On this target, one histidine stands out: it is the only aromatic residue in a binding site made mostly of threonines, serines, a few aliphatic side chains and several charges. The target is a polymer-forming cytoskeletal protein from Spirochaetota, and the binder is a nanobody, which meets it mainly through its three CDR loops.

Target sequence: MQALLMGPRRKPRDKPLLHATELSASTKLQGDLRADGSLLLKGNYAGTLASSSHVTIDREAVMESCTLTSLSLSVFGRFSGTIHAEGFVEILGKASVSALIDAPRVEIADTAHFEGQIRMPGVGD
Starting nanobody sequence: QVQLQESGGGLVQAGGSLRLSCAASGSVTSKHFMGWYRQAPGKQREFVAISLEDLTSYAGSVKGRFTISRDNAKNTVYLQMNSLEPEDTAVYYCNVIKRLSVYWGQGTQVTVSA

Modelled complex:
């Protein structure tokens, strides 16, 4: 993927895992990012993140003051900010999340920490 | 898709107040996040406040001084800024999260003089 460019050029299917974009643990990024596919975040990110698919925030990742919208989200690391998910949010392992969450389904593991507010659309629409 | 227009910025003395407005076009409703961010020269854009229906959240640096509110009939979000300090000087941006996209306005300048 071109560095933070919107609407990257499509590649033939025989390419390496282009439908799974990974930001490595050494990554420290700020800004607005849109991905047309799944994202695996291992590093530090601040800003706005939009995905048309699934986002995974890995164990060592730190998402600070992040605005996130995606189809679904799994958090194993640390997240603070705002989350909109069209499908579900899972807060797993020893994740630490401080957020306002808008999602129809939210699951929080016994080992995880959550502070914030959750709105589940569908009831009271 | 969604167009956002901020207004209400300007020059104000420290300790003063200012109210920002952001009008959204398109099918934006109270069920979409609308929020405020700011960017001072040489710094990264930072979160200020966000609203979803009757839920709100604020950055720690503005909590107790700034209030976000909405007029859903006008598709407009407001940021009431009280007890302004020079450190609040920035371009203030409105945003909306709609479905799988984030939309931004062009910003309005707020300058707080000592």
């Amino acid at each position: 993927m071109q560095a933070l460019l919107m609407g990257p050029r499509r590649k033939p299917r025989d390419k390496p895992l282009l439908h799974a974009t990974e930001l490595s643990a050494s990554t420290k990024l700020q800004g607005d990012l849109r991905a047309d596919g799944s994202l695996l975040l291992k590093g530090n990110y601040a800003g706005t993140l939009a995905s048309s698919s699934h986002v995974t925030i890995d164990r060592e990742a730190v998402m600070e003051s992040c605005t996130l919208t995606s189809l679904s989200l799994s958090v194993f690391g640390r997240f603070s900010g705002t989350i909109h998910a069209e499908g579900f949010v899972e807060i797993l392992g020893k994740a630490s999340v401080s957020a306002l969450i808008d999602a129809p389904r939210v699951e929080i593991a016994d080992t995880a920490h959550f502070e914030g507010q959750i709105r589940m659309p569908g009831v009271g629409d | 898709q969604v167009q956002l227009q901020e207004s209400g910025g300007g020059l104000v003395q420290a300790g003063g107040s200012l109210r920002l407005s952001c009008a959204a076009s398109g099918s934006v409703t109270s069920k979409h996040f609308m929020g405020w961010y700011r960017q001072a020269p040489g710094k990264q854009r930072e979160f200020v406040a966000i609203s979803l229906e009757d839920l709100t959240s604020y950055a720690g640096s503005v909590k107790g001084r700034f209030t976000i509110s909405r007029d859903n009939a006008k598709n407009t979000v407001y940021l009431q800024m009280n007890s302004l300090e020079p450190e609040d000087t920035a371009v203030y941006y409105c945003n909306v999260i709609k479905r799988l996209s984030v939309y931004w306005g062009q910003g309005t300048q707020v300058t707080v003089s000592a």

Residues are numbered sequentially along each chain as shown, not by an antibody scheme. The structures here are modelled, and each verdict on binding rests on a computed score for the predicted interface, not on a measurement.

The histidine is the target's His84. In the starting design, the nanobody's Phe33 and Ile97 pack against it, and the backbone of Arg99 hydrogen-bonds to it. Charges surround this center: the nanobody's Arg45 pairs with the target's Asp32, Glu53 with Arg119, and Arg99 with Glu86. Each mutant below is compared with the best design so far, which at first is the starting nanobody.

Mutant 1: F33Q

Is predicted binding gained or reduced with F33Q, a swap in CDR1?

Prediction: Reduced, by a large margin, so the starting design stays the best. Phe33 packs on the target's Thr82, His84, Leu100 and Asp102. With Gln33 the model finds no reliable placement for the side chain, so no new contacts can be read. A likely reason is that glutamine is polar and gives up the greasy surface that phenylalanine offers Leu100.

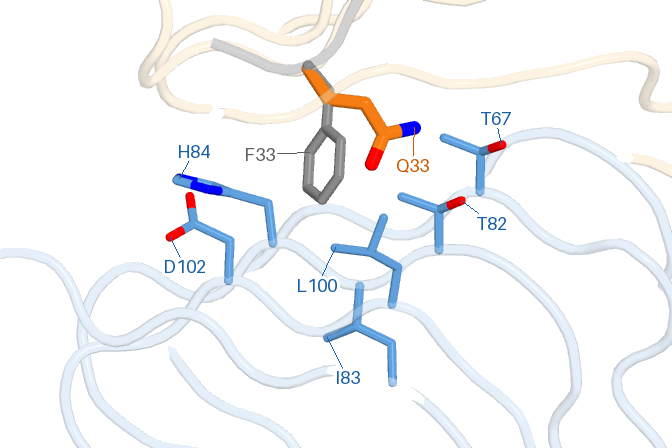
Close-up of F33Q laid onto the earlier design's pose, with the old side chain gray, the new one orange and target residues including Thr82, His84, Leu100 and Asp102 in blue. Only one of the repeated predictions is pictured each time, with dashes for its possible hydrogen bonds; the text counts only contacts that most of the models share.

Mutant 2: S57N+L100F

Would S57N+L100F, one swap in CDR2 and one in CDR3, likely compromise the nanobody's hold on the target?

Prediction: Unlikely; the hold should tighten, and both swaps are carried forward. The nanobody's Leu100 packs on the target's Ser52, Ser70 and Glu86. Phe100 keeps those three and adds Ser51 and Leu71, perhaps because its side chain is larger. At position 57, serine only grazes the target's Leu100, and asparagine makes no lasting contact. The contacts point to Phe100, but the two swaps are not tested apart.

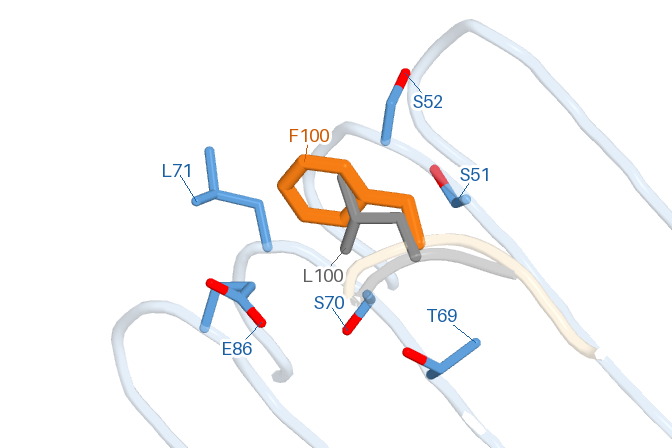
Close-up of L100F, with the target's Ser51, Ser52, Ser70, Leu71 and Glu86 among the residues drawn.

Mutant 3: K31R+F33M+S101Y

Might the K31R+F33M+S101Y variant be expected to bind the target more poorly?

Prediction: No; it should bind better, and all three swaps join the best design so far. In CDR1, Lys31 makes only slight contact with the target's Asp102 and Asp125, while Arg31 forms a salt bridge with Asp102 and packs on Pro121. Met33 keeps all four of Phe33's contacts. In CDR3, Ser101 hardly meets Thr69, whereas Tyr101 packs on the target's Arg34. The larger side chains at 31 and 101 probably help, though the gain belongs to the trio.

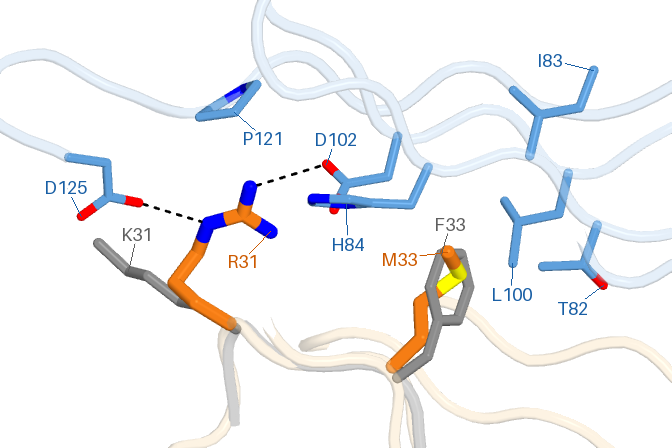
Close-up of F33M and K31R, with the target's His84, Leu100, Asp102 and Pro121 among the residues drawn.

Mutant 4: R31H+F100Y

Is the R31H+F100Y variant predicted to bind the target worse?

Prediction: Yes, far worse, and neither swap is kept. Arg31 loses its salt bridge with the target's Asp102 and its packing on Pro121; His31 hydrogen-bonds to Arg119 instead. Tyr100 keeps every contact of Phe100, including the backbone hydrogen bond to the target's Arg34. Elsewhere, Asp54 loses its salt bridge with Arg119. Histidine is a less dependable positive charge than arginine, which may explain part of the drop, but the added hydroxyl at 100 cannot be cleared.

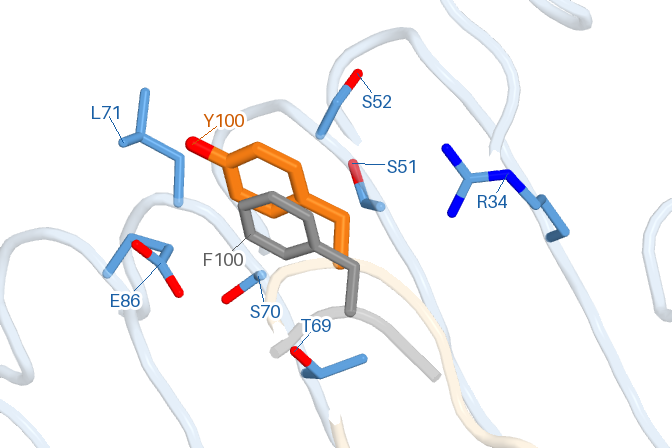
Close-up of F100Y, with the target's Arg34, Ser51, Ser70, Leu71 and Glu86 among the residues drawn.

Mutant 5: Y101W

Is predicted binding gained or reduced with Y101W in CDR3?

Prediction: Neither; it's about unchanged, and the best design so far keeps Tyr101. Both side chains pack on the target's Arg34. Each is large and aromatic, which probably explains why one can stand in for the other here.

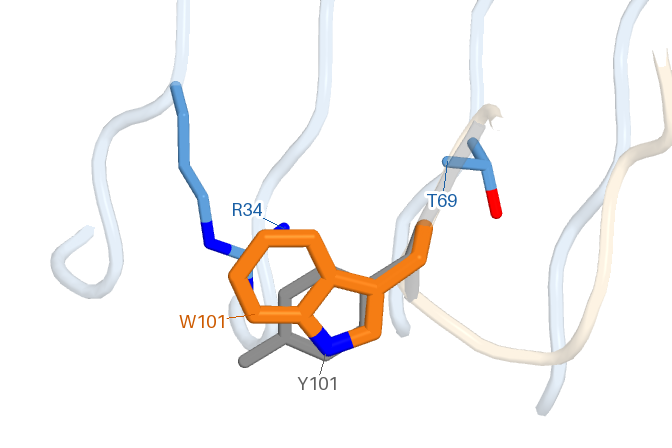
Close-up of Y101W, with the target's Arg34 and Thr69 drawn.

Mutant 6: I50V+L55F+F100G

Would I50V+L55F+F100G, two swaps in CDR2 and one in CDR3, likely compromise the hold of the nanobody on the target?

Prediction: Yes, severely, and all three are dropped. Before the swaps, Ile50 packs on the target's Thr82 and Leu100, Leu55 on Arg119, and Phe100 on a patch running from Ser51 to Glu86. Afterward the model gives no trustworthy position for any of the three. Glycine has no side chain to fill the place of Phe100, a plausible cause, but the other two swaps may share the blame.

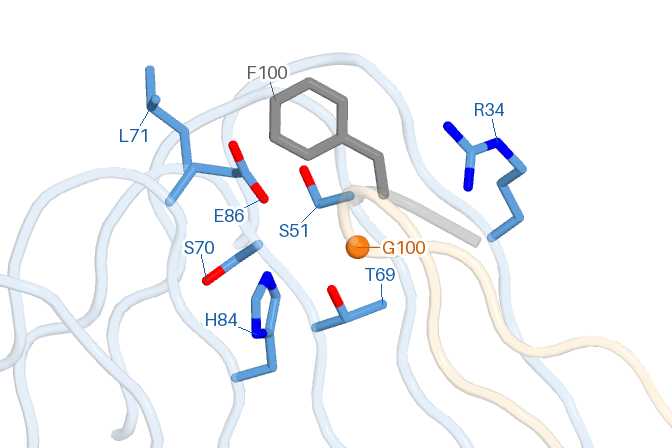
Close-up of F100G laid onto the earlier design's pose, with the target's Arg34, Ser51, Ser70, Leu71 and Glu86 among the residues drawn.

Mutant 7: N57Y+F100L+Y101R

Might the N57Y+F100L+Y101R variant be expected to bind the target more poorly?

Prediction: Yes, much poorer binding is expected, and the best design so far stands. Tyr57 does find new partners, hydrogen-bonding to the target's Ser98 and packing on Ala99, Leu100 and Gly116. In CDR3, however, the nanobody's Leu100 gives up Ser51, Ser52, Leu71 and the backbone hydrogen bond to Arg34. Arg101 still packs on the target's Arg34, but now sets like charge beside like, a probable handicap. The three effects cannot be separated.

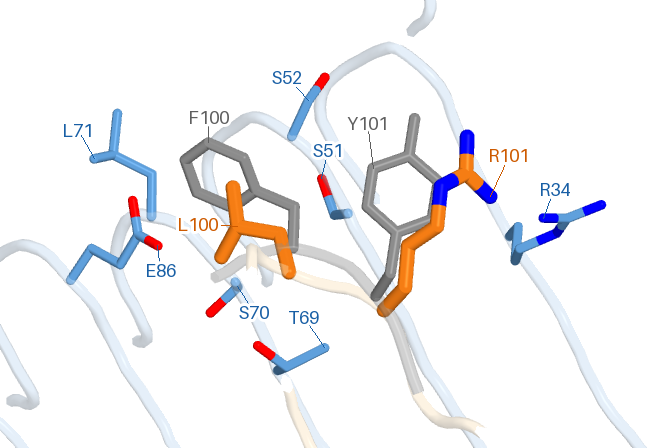
Close-up of F100L and Y101R, with the target's Arg34, Ser51, Ser52, Ser70, Leu71 and Glu86 among the residues drawn.

Mutant 8: L52R

Is the L52R variant predicted to bind the target worse?

Prediction: Yes, far worse, and Leu52 is retained. This CDR2 leucine packs on the target's Asp102 and Arg119. The model cannot place Arg52 with any confidence. The swap brings a positive charge toward Arg119, so repulsion may be part of the cost, even with Asp102 nearby.

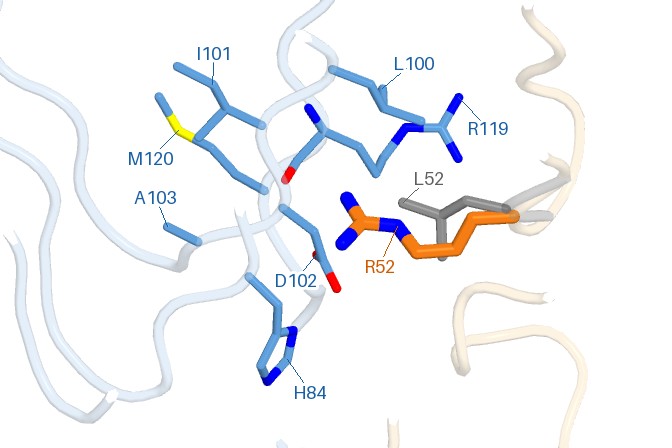
Close-up of L52R laid onto the earlier design's pose, with the target's Leu100, Asp102 and Arg119 among the residues drawn.

Mutant 9: I97P

Is predicted binding gained or reduced with I97P in CDR3?

Prediction: Reduced, by a large margin, and Ile97 stays. Isoleucine packs on the target's Thr67, Thr69 and His84; proline keeps the two threonines and loses the histidine. Met33 loses His84 as well. Some contacts appear elsewhere, such as Trp104 packing on the target's Thr48, without rescuing the prediction. Proline's smaller, more rigid side chain probably fills this spot less well.

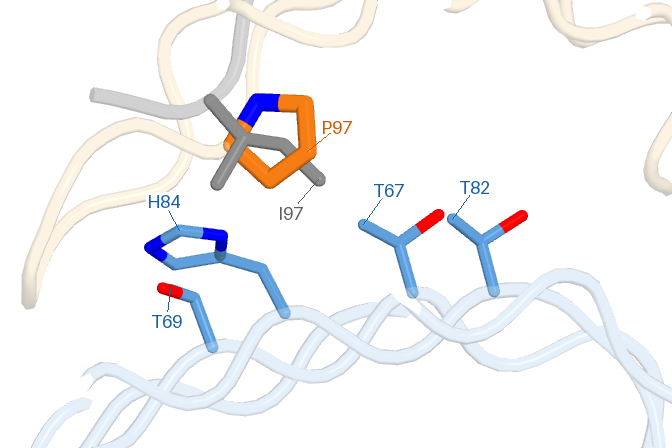
Close-up of I97P, with the target's Thr67, Thr69, Thr82 and His84 drawn.

Mutant 10: R31I+M33G

Would R31I+M33G, both in CDR1, likely compromise the nanobody's hold on the target?

Prediction: Yes, severely, and both are dropped. Arg31 gives up its salt bridge with the target's Asp102, and Met33 its packing on Thr82, His84, Leu100 and Asp102. Neither replacement makes a stable contact. The whole modelled pose shifts, and Glu53 loses its salt bridge with Arg119. Isoleucine has no charge to offer Asp102 and glycine has no side chain to pack, so either swap could contribute.

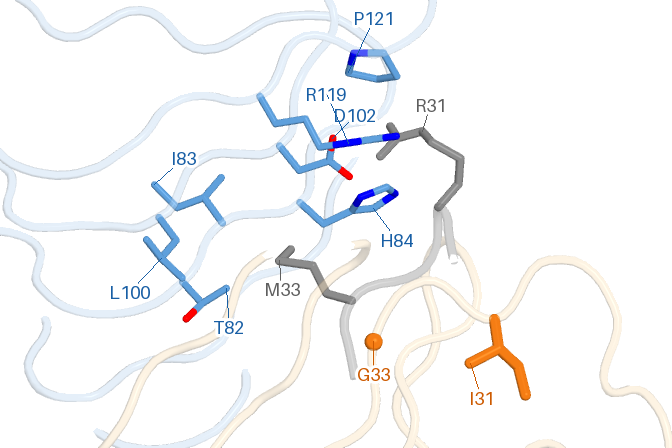
Close-up of M33G and R31I, with the target's Thr82, His84, Leu100, Asp102 and Pro121 among the residues drawn.

Mutant 11: L52M

Might the L52M variant be expected to bind the target more poorly?

Prediction: Yes, much poorer binding is expected, and Leu52 stays again. Met52 still packs on the target's Asp102 and Arg119, so its own contacts do not explain the fall. The change shows up next door: Arg31 loses its salt bridge with Asp102 and its packing on Pro121, turning to Asp125. That lost charge pair may matter, but the size of the drop remains partly unexplained.

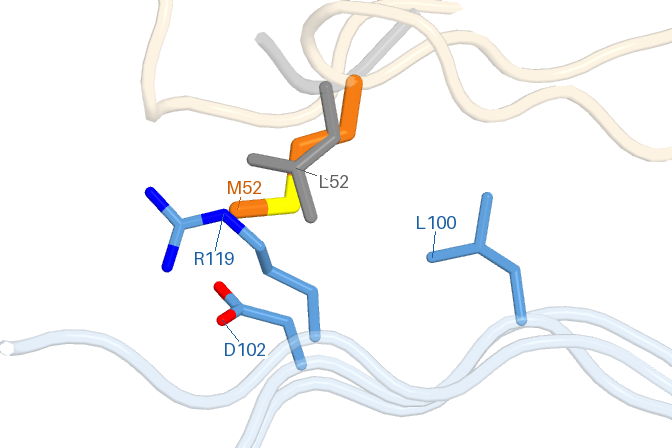
Close-up of L52M, with the target's Leu100, Asp102 and Arg119 drawn.

Mutant 12: R31G+L52N

Is the R31G+L52N variant predicted to bind the target worse?

Prediction: Yes, far worse, and the best design so far is unchanged. Arg31 and Leu52 both meet the target's Asp102, one by salt bridge and the other by packing. After the swaps, neither position can be modelled reliably. Glycine removes the positive charge and asparagine replaces a greasy side chain with a polar one; both are likely losses, but the pair is not split.

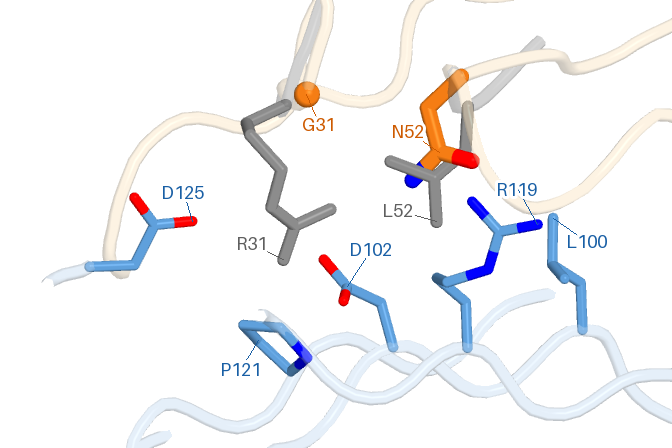
Close-up of R31G and L52N laid onto the earlier design's pose, with the target's Asp102, Arg119 and Pro121 among the residues drawn.

Mutant 13: D54N+F100Y

Is predicted binding gained or reduced with D54N+F100Y, one swap in CDR2 and one in CDR3?

Prediction: Reduced, by a large margin, and neither is kept. Asp54 forms a salt bridge with the target's Arg119; Asn54 makes no lasting contact, as might be expected once the negative charge is gone. Arg31 also loses Asp102 and Pro121. Tyr100 again reproduces the contacts of Phe100, so the contacts point to position 54 without proving that F100Y is harmless.

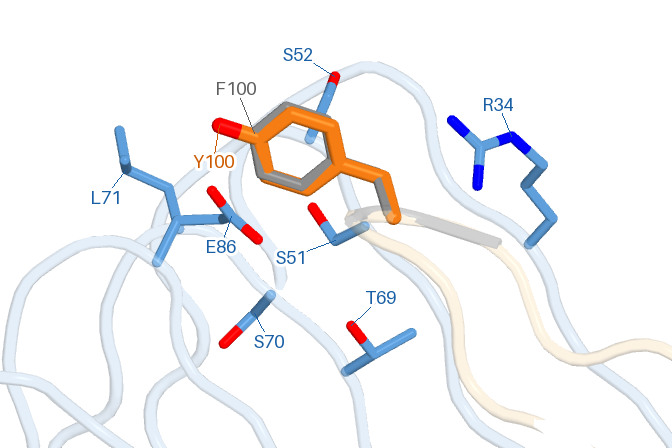
Close-up of F100Y, with the target's Arg34, Ser52, Ser70, Leu71 and Glu86 among the residues drawn.

Mutant 14: R31F+D54E

Would R31F+D54E likely compromise the hold of the nanobody on the target?

Prediction: Yes, severely, so Arg31 and Asp54 remain. Phe31 packs on the target's Arg119 and Asp125 but cannot replace the salt bridge with Asp102. Glu54 keeps the negative charge of aspartate, yet its contact with Arg119 disappears. Its longer side chain may not suit the spot, so charge alone seems insufficient there. Ile50 also stops packing on Thr82.

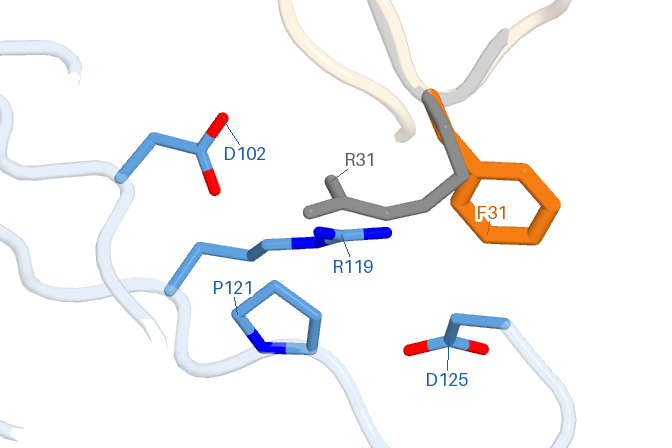
Close-up of R31F, with the target's Asp102, Arg119, Pro121 and Asp125 drawn.

Mutant 15: F100W+Y101V

Might the F100W+Y101V variant be expected to bind the target more poorly?

Prediction: Yes, much poorer binding is expected, and both swaps are dropped. Trp100 holds on to the target's Ser51, Ser52, Leu71 and Glu86 but loses Ser70 and the backbone hydrogen bond to Arg34. Val101 leaves Arg34 and makes only a glancing contact with Thr69. Valine is small and has no aromatic ring, a probable weakness here, though Trp100 may add to the cost.

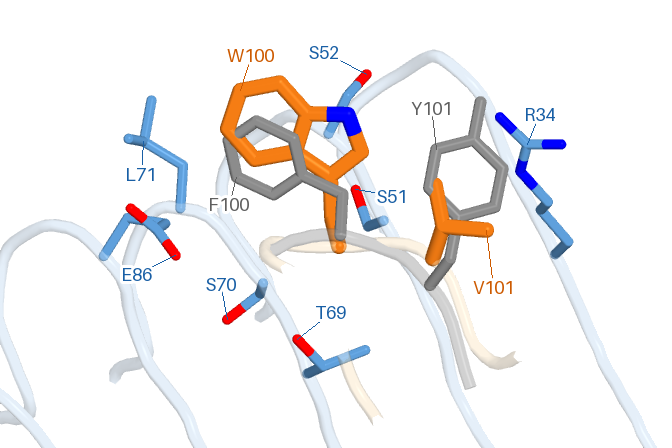
Close-up of F100W and Y101V, with the target's Arg34, Ser51, Ser52, Ser70, Leu71 and Glu86 among the residues drawn.

Mutant 16: V102F

Is the V102F variant, a single swap in CDR3, predicted to bind the target worse?

Prediction: No, better, and Phe102 joins the best design so far. Val102 packs only on the target's Thr48, while Phe102 packs on Thr48, Ala50, Thr67 and Thr69. The larger side chain probably covers more of this surface. Nearby, Tyr37 now packs on Thr48, and the side chain of Asn57 hydrogen-bonds to the backbone of Gly81. Met33 loses His84 and Leu100, but the predicted balance is still favorable. Because V102F is alone, the gain can be assigned to it.

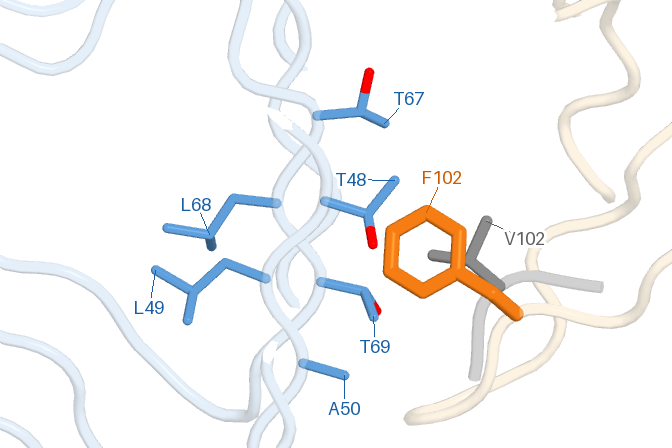
Close-up of V102F, with the target's Thr48, Ala50, Thr67 and Thr69 among the residues drawn.

Mutant 17: D54I+Y101L

Is predicted binding gained or reduced with D54I+Y101L?

Prediction: Reduced, plainly, and the best design so far keeps both original residues. Ile54 has no charge with which to hold the target's Arg119, and the salt bridge made by Asp54 is gone. Leu101 still packs on Arg34 but loses Tyr101's hydrogen bond to it. Arg31 also lets go of Asp102 and Pro121. Which swap costs more is unresolved.

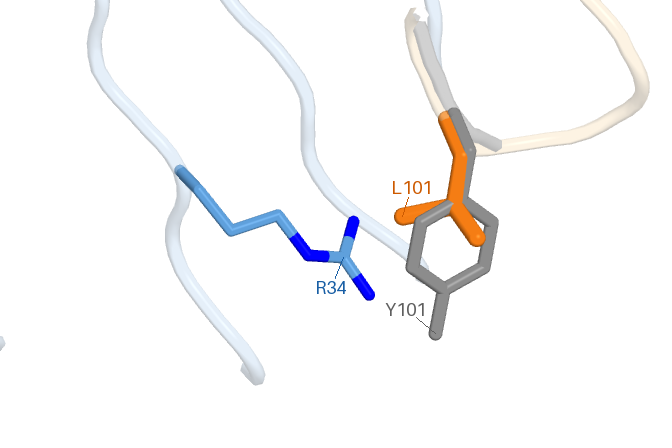
Close-up of Y101L, with the target's Arg34 drawn.

Mutant 18: R31L+L52K+F100W

Would R31L+L52K+F100W likely compromise the nanobody's hold on the target?

Prediction: Yes, plainly, and none of the three is adopted. Lys52 forms a salt bridge with the target's Asp102, but Leu31 gives up the one made by Arg31 and only brushes Asp125. Trp100 keeps the packing of Phe100 but not its backbone hydrogen bond to Arg34. Moving the positive charge from 31 to 52 apparently does not compensate, perhaps because it also sits nearer Arg119.

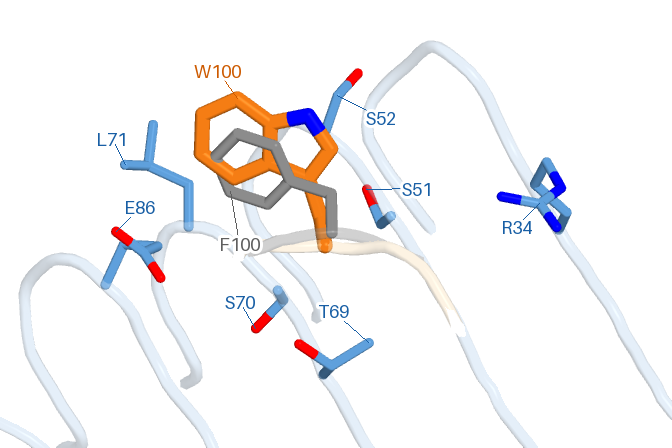
Close-up of F100W, with the target's Arg34, Ser51, Ser52, Ser70, Leu71 and Glu86 among the residues drawn.

What this target wants from a binder

The best design overall is the one that gained V102F. It carries K31R, F33M, S57N, L100F, S101Y and V102F, and is predicted to bind far better than the starting nanobody.

Final nanobody sequence: QVQLQESGGGLVQAGGSLRLSCAASGSVTSRHMMGWYRQAPGKQREFVAISLEDLTNYAGSVKGRFTISRDNAKNTVYLQMNSLEPEDTAVYYCNVIKRFYFYWGQGTQVTVSA

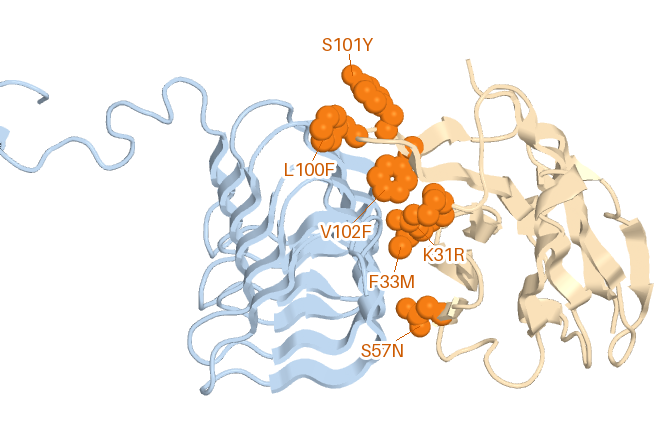
The whole final complex, with the target pale blue, the nanobody pale orange and the side chains that differ from the start shown as orange spheres.

The predictions favor a broad CDR3 surface. Phenylalanine at 102 has the clearest support, since it was tested alone. Phenylalanine at 100 also looks well suited: tyrosine, tryptophan, leucine and glycine all appear in weaker mutants, though always with other swaps. At 101, tyrosine and tryptophan are about equal beside the target's Arg34, while arginine, valine and leucine occur only in weaker combinations. Isoleucine at 97 is worth keeping over proline.

In CDR1 and CDR2, the predictions favor matching the target's charges: arginine at 31 for Asp102, and aspartate at 54 for Arg119. Every later replacement at either position came in a weaker mutant, but never alone. Leucine at 52 is the strictest requirement, because even methionine is predicted to cost a great deal. Position 33 favors a nonpolar side chain such as methionine or phenylalanine over glutamine. Asparagine at 57 fits the best design, but its own share is untested.

What to avoid, then, is extra positive charge facing Arg34 or Arg119, loss of the charges that pair with Asp102 and Arg119, and small or polar replacements where the nanobody packs. Contacts alone are not a full guide, as L52M shows, and whether any of these designs truly binds remains unknown.